# Designing a minibinder for an AtuA-like ferredoxin-fold domain-containing protein

Target sequence: MKAKLYDLAHCRAGDKGNTLILSLIPFQEKDYPLLCRAVTPEKVKDHLCDIVKGDIVRYELPNIAALQFVCHHALDGGVTTSLALDPHGKTLSYALLGMEIDISDCV

Starting minibinder: DEREKEEALIAELLDFIIEQLMEVLENKSEATVKSALRAIAEKREEIAERMKGIKSEAAREFIDRAARFGEAAVEAMYNQ

This is the structural model for those sequences.
Amino acid sequence: MKAKLYDLAHCRAGDKGNTLILSLIPFQEKDYPLLCRAVTPEKVKDHLCDIVKGDIVRYELPNIAALQFVCHHALDGGVTTSLALDPHGKTLSYALLGMEIDISDCV
Amino acid sequence: DEREKEEALIAELLDFIIEQLMEVLENKSEATVKSALRAIAEKREEIAERMKGIKSEAAREFIDRAARFGEAAVEAMYNQ
Repeated sequence: MKAKLYDLAHCRAGDKGNTLILSLIPFQEKDYPLLCRAVTPEKVKDHLCDIVKGDIVRYELPNIAALQFVCHHALDGGVTTSLALDPHGKTLSYALLGMEIDISDCV
Repeated sequence: DEREKEEALIAELLDFIIEQLMEVLENKSEATVKSALRAIAEKREEIAERMKGIKSEAAREFIDRAARFGEAAVEAMYNQ
């Protein structure tokens, strides 16, 4: 059974230079383990591969049930294959929230 | 409606937190971290004041989670 990430979490994006950050905070803390399992750096990079060319580092913040992604070499439009038209990266938060995740373990 | 108002306030707080995280990433120093933590705390108080009249326990809990997220993220990125 699949769900869209926007049904489970808030996401906010920000950028400075060629670094993109994505903050992912589930509406309910009980969904944090599911997000850890489903929203890996590899899945995020695959989903956003047209925009993020470098490594993605995921900071796990279990005490507050949230994930912070730092995406390197992102939004490098002049010398890469992608160009972001939204300077605050709000389109990218919506793009991440469109990711489908497997919720089969949820009862 | 009330849920939309709650979501807008949460989004505003998160956007502000993102700005602070970007400042820490650009200029990693103890002074920048302290400034970011202070700014996040002040923004949380502003949002909490604007939340008066919204009695949702879940909304207040999420505001607290968002602020604590910002503090934890600032510290994690500085120490990495």

The structures are modelled and the binding effects predicted from them; neither is measured.

## Helix 1 near target Arg12, and the face of helix 3

Q: Is I18M+E61Q an upgrade over the starting design?

A: No, it is predicted to be a sideways move, so the start remains the running best. In binder helix 1, Met18 keeps isoleucine's contacts with target Arg12 and Ile21 and also reaches Ala13 and Ser23. Position 61, in helix 3, makes no lasting contact either way.

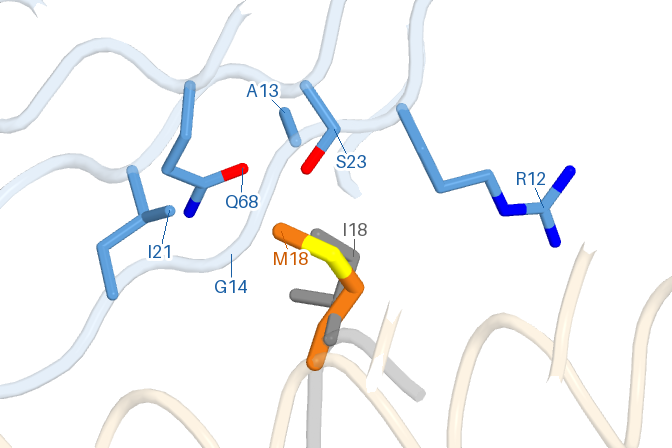
I18M, with the old side chain gray, the new one orange, and target residues including Arg12, Ile21 and Ser23 blue. The close-ups each come from a single predicted structure, whose polar contacts are dashed; the text counts only contacts that most of the models share.

Q: What happens to binding with A11G+A73V?

A: Predicted binding stays put, and neither swap is kept. Binder position 11 only grazes target Arg12 before and after. The larger Val73 rests against target Leu61 and Gln68, where alanine just brushed Leu61, so extra contact need not bring a net benefit.

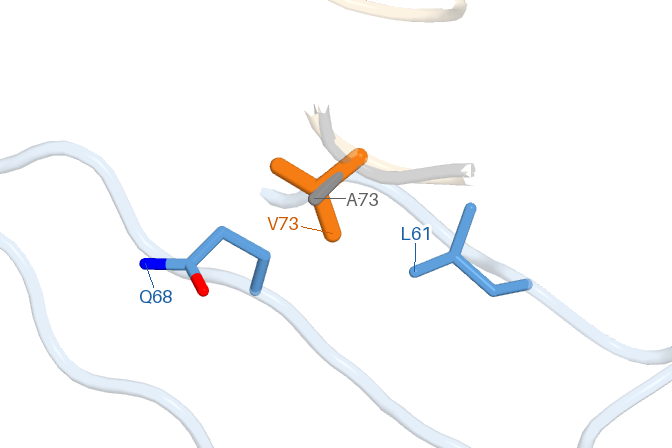
A73V beside target Leu61 and Gln68.

Q: Say we build in F62R+A72I. Gain, loss or no real change?

A: A predicted loss, so the start stands. Binder Phe62 lay against target His10 and Ile25, and Ala72 against target Leu61. Added charge or bulk may suit these sites poorly, but the candidate cannot be placed reliably, leaving the cause uncertain.

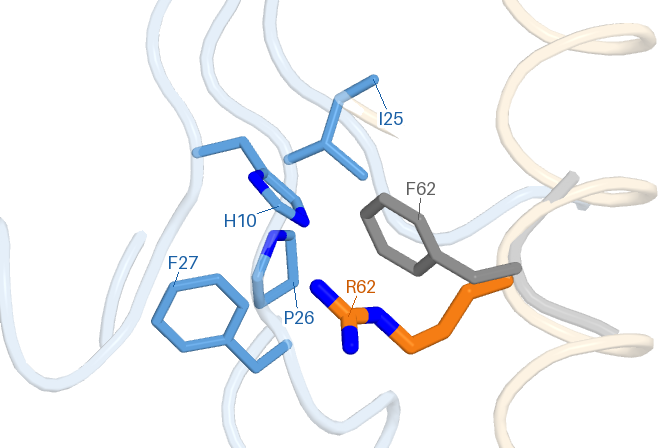
F62R near target His10, Ile25 and Phe27.

Q: Does I18L+F62Y+R65V outperform the running best?

A: No, it is predicted to underperform and is dropped. The swaps reshape binder position 18, add a hydroxyl at 62 and remove Arg65, which bonded to target Glu29 and the backbone of Pro26 and Ala65. The modelled placement is again too doubtful to show what replaces these contacts.

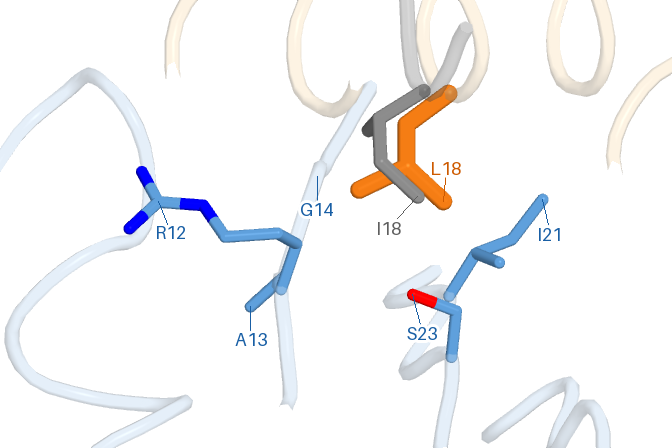
I18L among target Arg12, Ile21 and Ser23.

## Around target Val70, Pro26 and Lys16

Q: Is L25E an upgrade for binding?

A: Yes, a large predicted upgrade, and it becomes the running best. In helix 1, Leu25 only skimmed target Thr19 and Ile21, whereas Glu25 lies against target Val70. Binder Ile18 and Met22 also pick up target Ala13 and Leu20, respectively. The helix may seat better, though no salt bridge appears to explain why an acid helps.

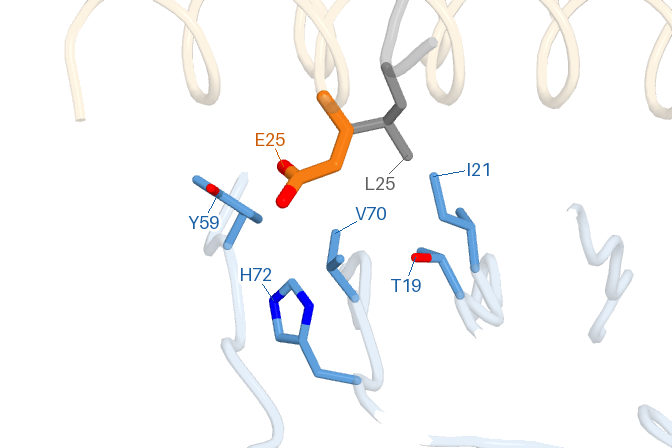
L25E with target Thr19, Ile21 and Val70.

Q: If we introduce F62H+R65L, what happens to binding?

A: Computed binding decreases sharply, and the pair is discarded. Binder Phe62 touched target His10, and Arg65 hydrogen-bonded to the target's Pro26 backbone, which a leucine side chain cannot do. Neither replacement holds a steady contact, and a new bond from binder Lys28 to target Tyr59 apparently cannot compensate.

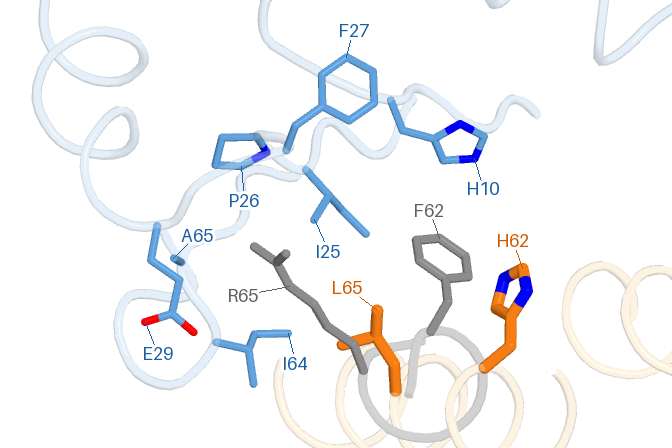
F62H+R65L facing target His10, Pro26 and Glu29.

Q: Suppose the binder carries M22F+E25Q. Gain, loss or no real change?

A: A predicted gain, and both swaps carry forward. Like methionine, Phe22 covers target Asp15, Lys16, Thr19 and Ile21, but it trades Leu20 for Gly14. A flat ring plausibly fits well over glycine, which has no side chain. Gln25 loosens the contact with target Val70, and neither swap is tested alone.

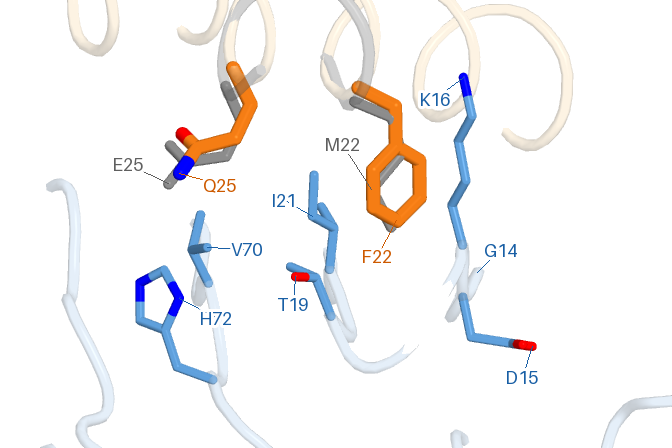
M22F+E25Q with target Gly14, Lys16, Ile21 and Val70.

Q: Is it correct that A11G+D15R+E26D outperforms the running best?

A: No, it underperforms badly in the prediction and is set aside. Binder Asp15 formed a salt bridge with target Arg12, while Arg15 meets target His88 instead. The shorter Asp26 still pairs with target Lys16 but stops packing against it. Gly11 still grazes Arg12, though glycine can destabilize a helix.

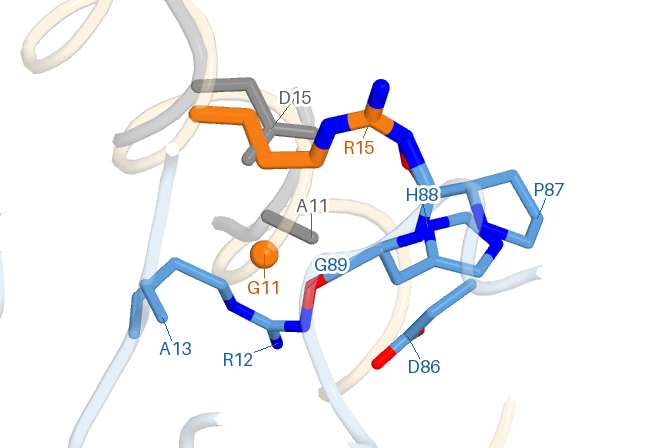
A11G+D15R near target Arg12 and His88.

Q: Would Q25E+E61R+D64N be an upgrade?

A: Yes, it is a predicted upgrade and the new running best. Binder Glu25 regains target Val70, consistent with its earlier benefit. Positions 61 and 64 stay clear of the target, but neighbouring Arg65 gains contact with target Glu29 and the Ile64 backbone, so they may contribute indirectly.

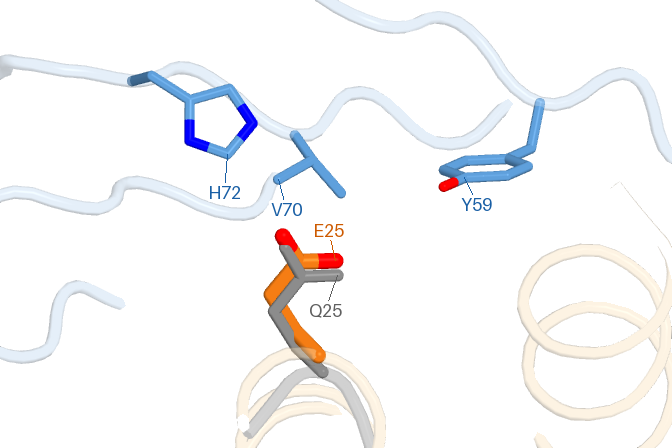
Q25E beside target Tyr59, Val70 and His72.

## Target Tyr59 and the surface from Arg12 to Ile21

Q: What does A76S do to binding?

A: Binding is expected to stay put, and alanine is retained. Both small side chains in helix 3 sit against target Tyr59, and serine's hydroxyl adds no hydrogen bond to the target.

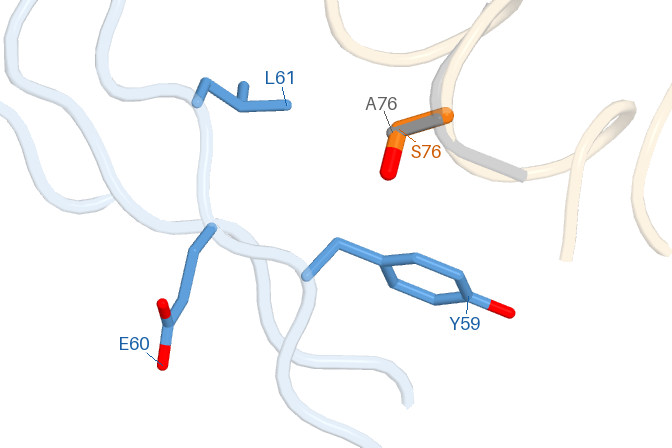
A76S next to target Tyr59, Glu60 and Leu61.

Q: Say we make I18M+F22Y+Q80V. Gain, loss or no real change?

A: A large predicted loss, so nothing is kept. Tyr22 bonds to the target's Lys16 backbone but gives up most of phenylalanine's broad contact, and binder Glu26 loses Lys16. In the binder's end loop, Val80 lets go of target Tyr59. Met18 spreads to target Gly14, Leu22 and Ser23; its earlier neutral showing makes it a less likely culprit.

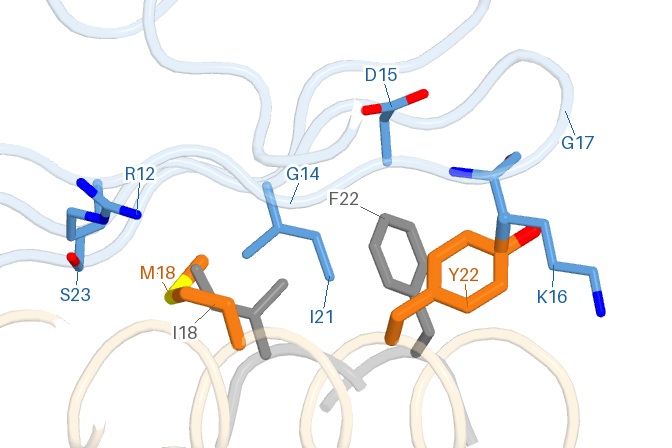
I18M+F22Y with target Arg12, Lys16 and Ile21.

Q: Does L21A+A66M outperform the running best?

A: No, it is predicted to fall far short and is rejected. Shrinking binder Leu21 leaves target Ile21 scarcely touched from that position. In helix 3, Met66 reaches target Ile25 more fully than alanine did, but binder Ile10 loses target His10 and binder Glu23 loses target Lys16.

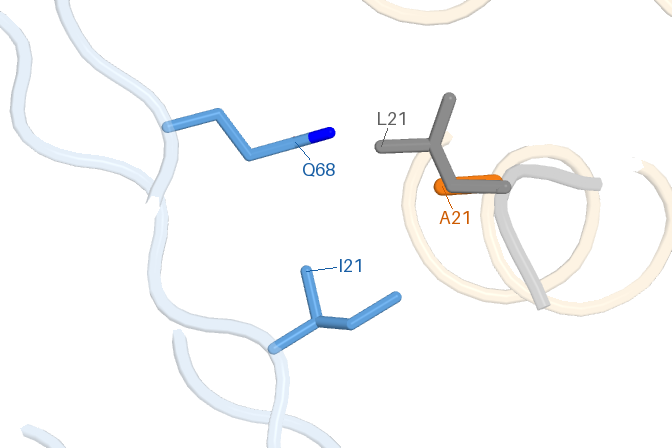
L21A opposite target Ile21 and Gln68.

Q: Is I18D+E26D an upgrade?

A: No, it is a steep predicted downgrade and goes no further. Asp18 forms a salt bridge with target Arg12 at the expense of packing against Arg12, Ala13 and Ile21. Burying a charge here is probably costly. Asp26 keeps only its charge pairing with target Lys16, and binder Ile10 and Phe62 lose their packing too.

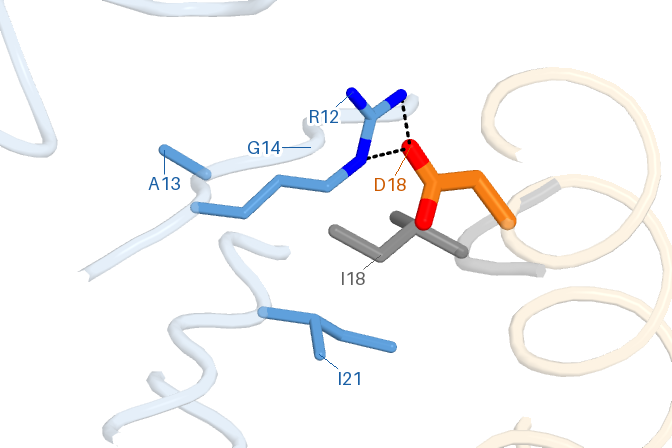
I18D among target Arg12, Ala13 and Ile21.

Q: What happens to binding with D15S+F22Q?

A: Modelled binding decreases greatly, and the running best stands. Ser15 replaces the salt bridge to target Arg12 with a hydrogen bond. Gln22 bonds to the backbone of target Gly14 and Asp15 but no longer packs against Gly14 or Thr19. These bonds seem a poor exchange for a charge pair and a ring.

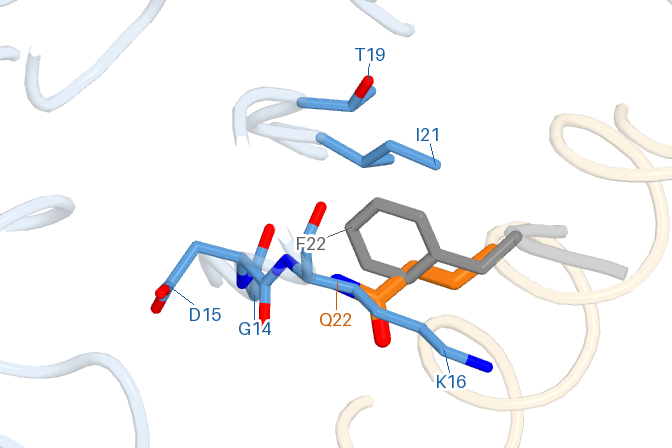
F22Q over target Gly14, Asp15 and Lys16.

Q: Suppose we add A11L+E23N+E26R. Gain, loss or no real change?

A: A heavy predicted loss, and all three are dropped. Binder Glu23 and Glu26 both paired with target Lys16. Now Asn23 disengages and Arg26 brings a positive charge alongside the lysine, probably repelling it. Leu11 makes fuller contact with target Arg12, but binder Ile18 loses target Ile21.

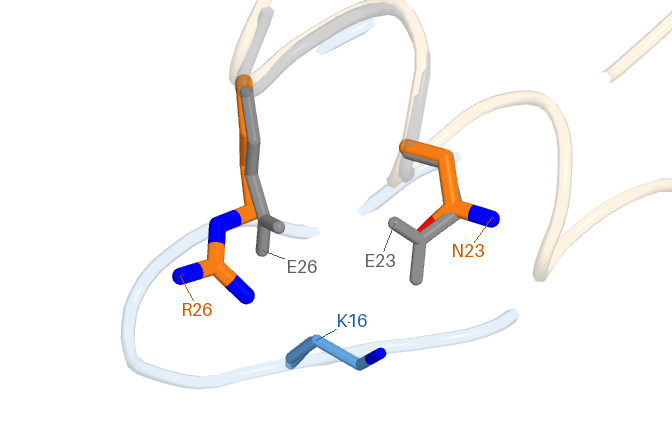
E23N+E26R around target Lys16.

## The patch around target His10, Ile25 and Ile64

Q: Is it correct that R65K+F69M outperforms the running best?

A: No, it is predicted to underperform by a wide margin and is not kept. Lys65 pairs with target Glu29 and touches Ile25 but lacks arginine's backbone bonds to Pro26, Ile64 and Ala65. Met69 keeps target Ser23, Leu61 and Ile64 while losing Ile25, Ala66 and Gln68. Preserving charge and hydrophobicity seems insufficient when shape changes.

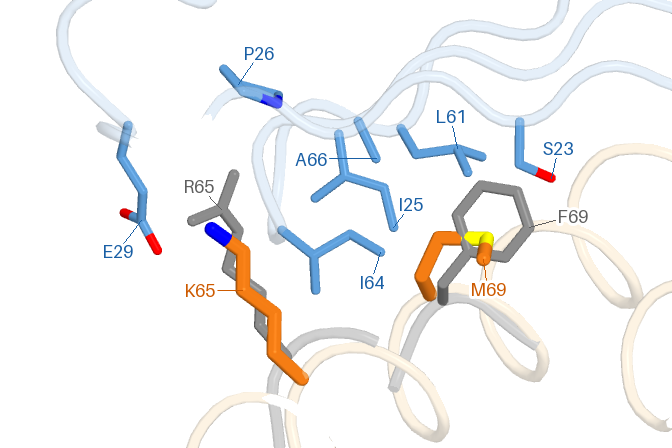
R65K+F69M with target Ile25, Glu29, Leu61 and Ile64.

Q: Is F62Y alone an upgrade?

A: No, it is a large predicted downgrade, so phenylalanine stays. Tyr62 hydrogen-bonds to target His10 instead of packing against His10 and Ile25. Binder Ile10 also loses His10, and Arg65 shifts its packing from target Glu29 to Ile25. One hydroxyl appears enough to unsettle this patch.

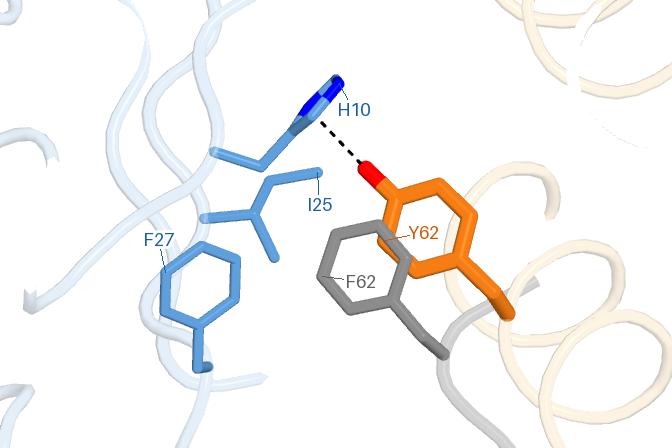
F62Y beside target His10, Ile25 and Phe27.

Q: If we introduce I10L+R68Y, what happens to binding?

A: Predicted binding increases, and both swaps are kept. In helix 1, Leu10 meets target His10 as isoleucine did. In helix 3, Tyr68 gives up arginine's bond to the target's Asn63 backbone and most of its contact with Ile64, while binder Phe69 gains target Leu67. These contacts do not clearly explain the improvement.

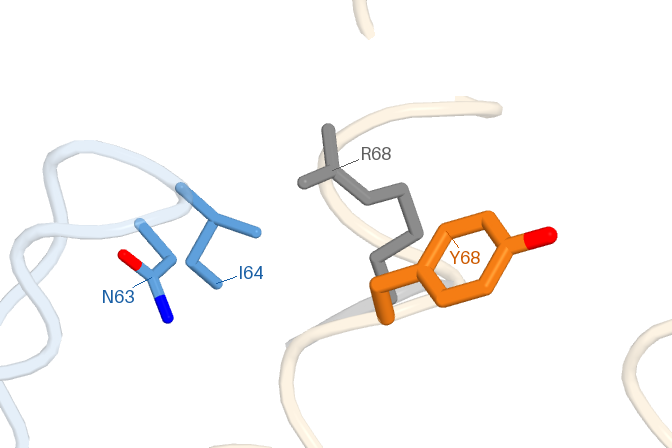
R68Y near target Asn63 and Ile64.

## What the target wants from a binder

The overall best carries I10L+M22F+L25E+E61R+D64N+R68Y and is predicted to bind far better than the start, with a confidently modelled interface.

Final sequence: DEREKEEALLAELLDFIIEQLFEVEENKSEATVKSALRAIAEKREEIAERMKGIKSEAARRFINRAAYFGEAAVEAMYNQ

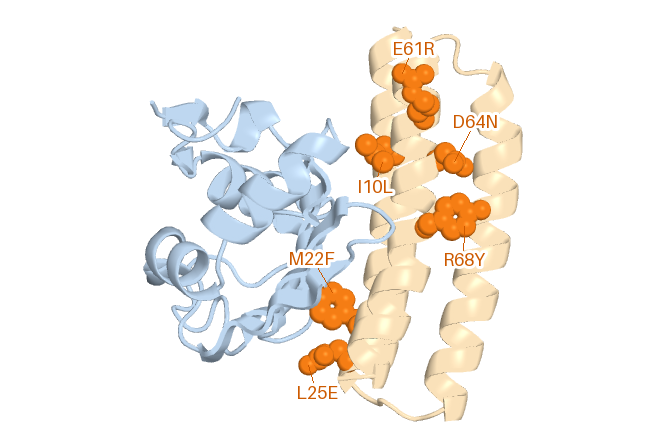
The final complex, with the target pale blue, the binder pale orange and side chains that differ from the start as orange spheres.

On binder helix 1, the predictions favor hydrophobic side chains at 10, 14, 18 and 21, covering target His10, Arg12 and Ile21, and phenylalanine at 22 over target Gly14. Acids border them: Asp15 for target Arg12, and Glu23 and Glu26 for target Lys16. Glutamate at 25, against target Val70, is the only improvement traced to a single swap.

On helix 3, they favor Phe62 against target His10 and Ile25, Arg65 bonding to the target backbone, and Phe69 spanning target Ile25, Leu61 and Ile64. Binder position 76 accepts alanine or serine.

They disfavor tyrosine at 62. Candidates with combined swaps also warn, less directly, against a charge at 18, a small residue at 21, polar groups at 22, positive charges at 15 or 26, and replacing Arg65 or Phe69. Throughout, a new hydrogen bond or salt bridge tends to be a poor trade for lost hydrophobic packing.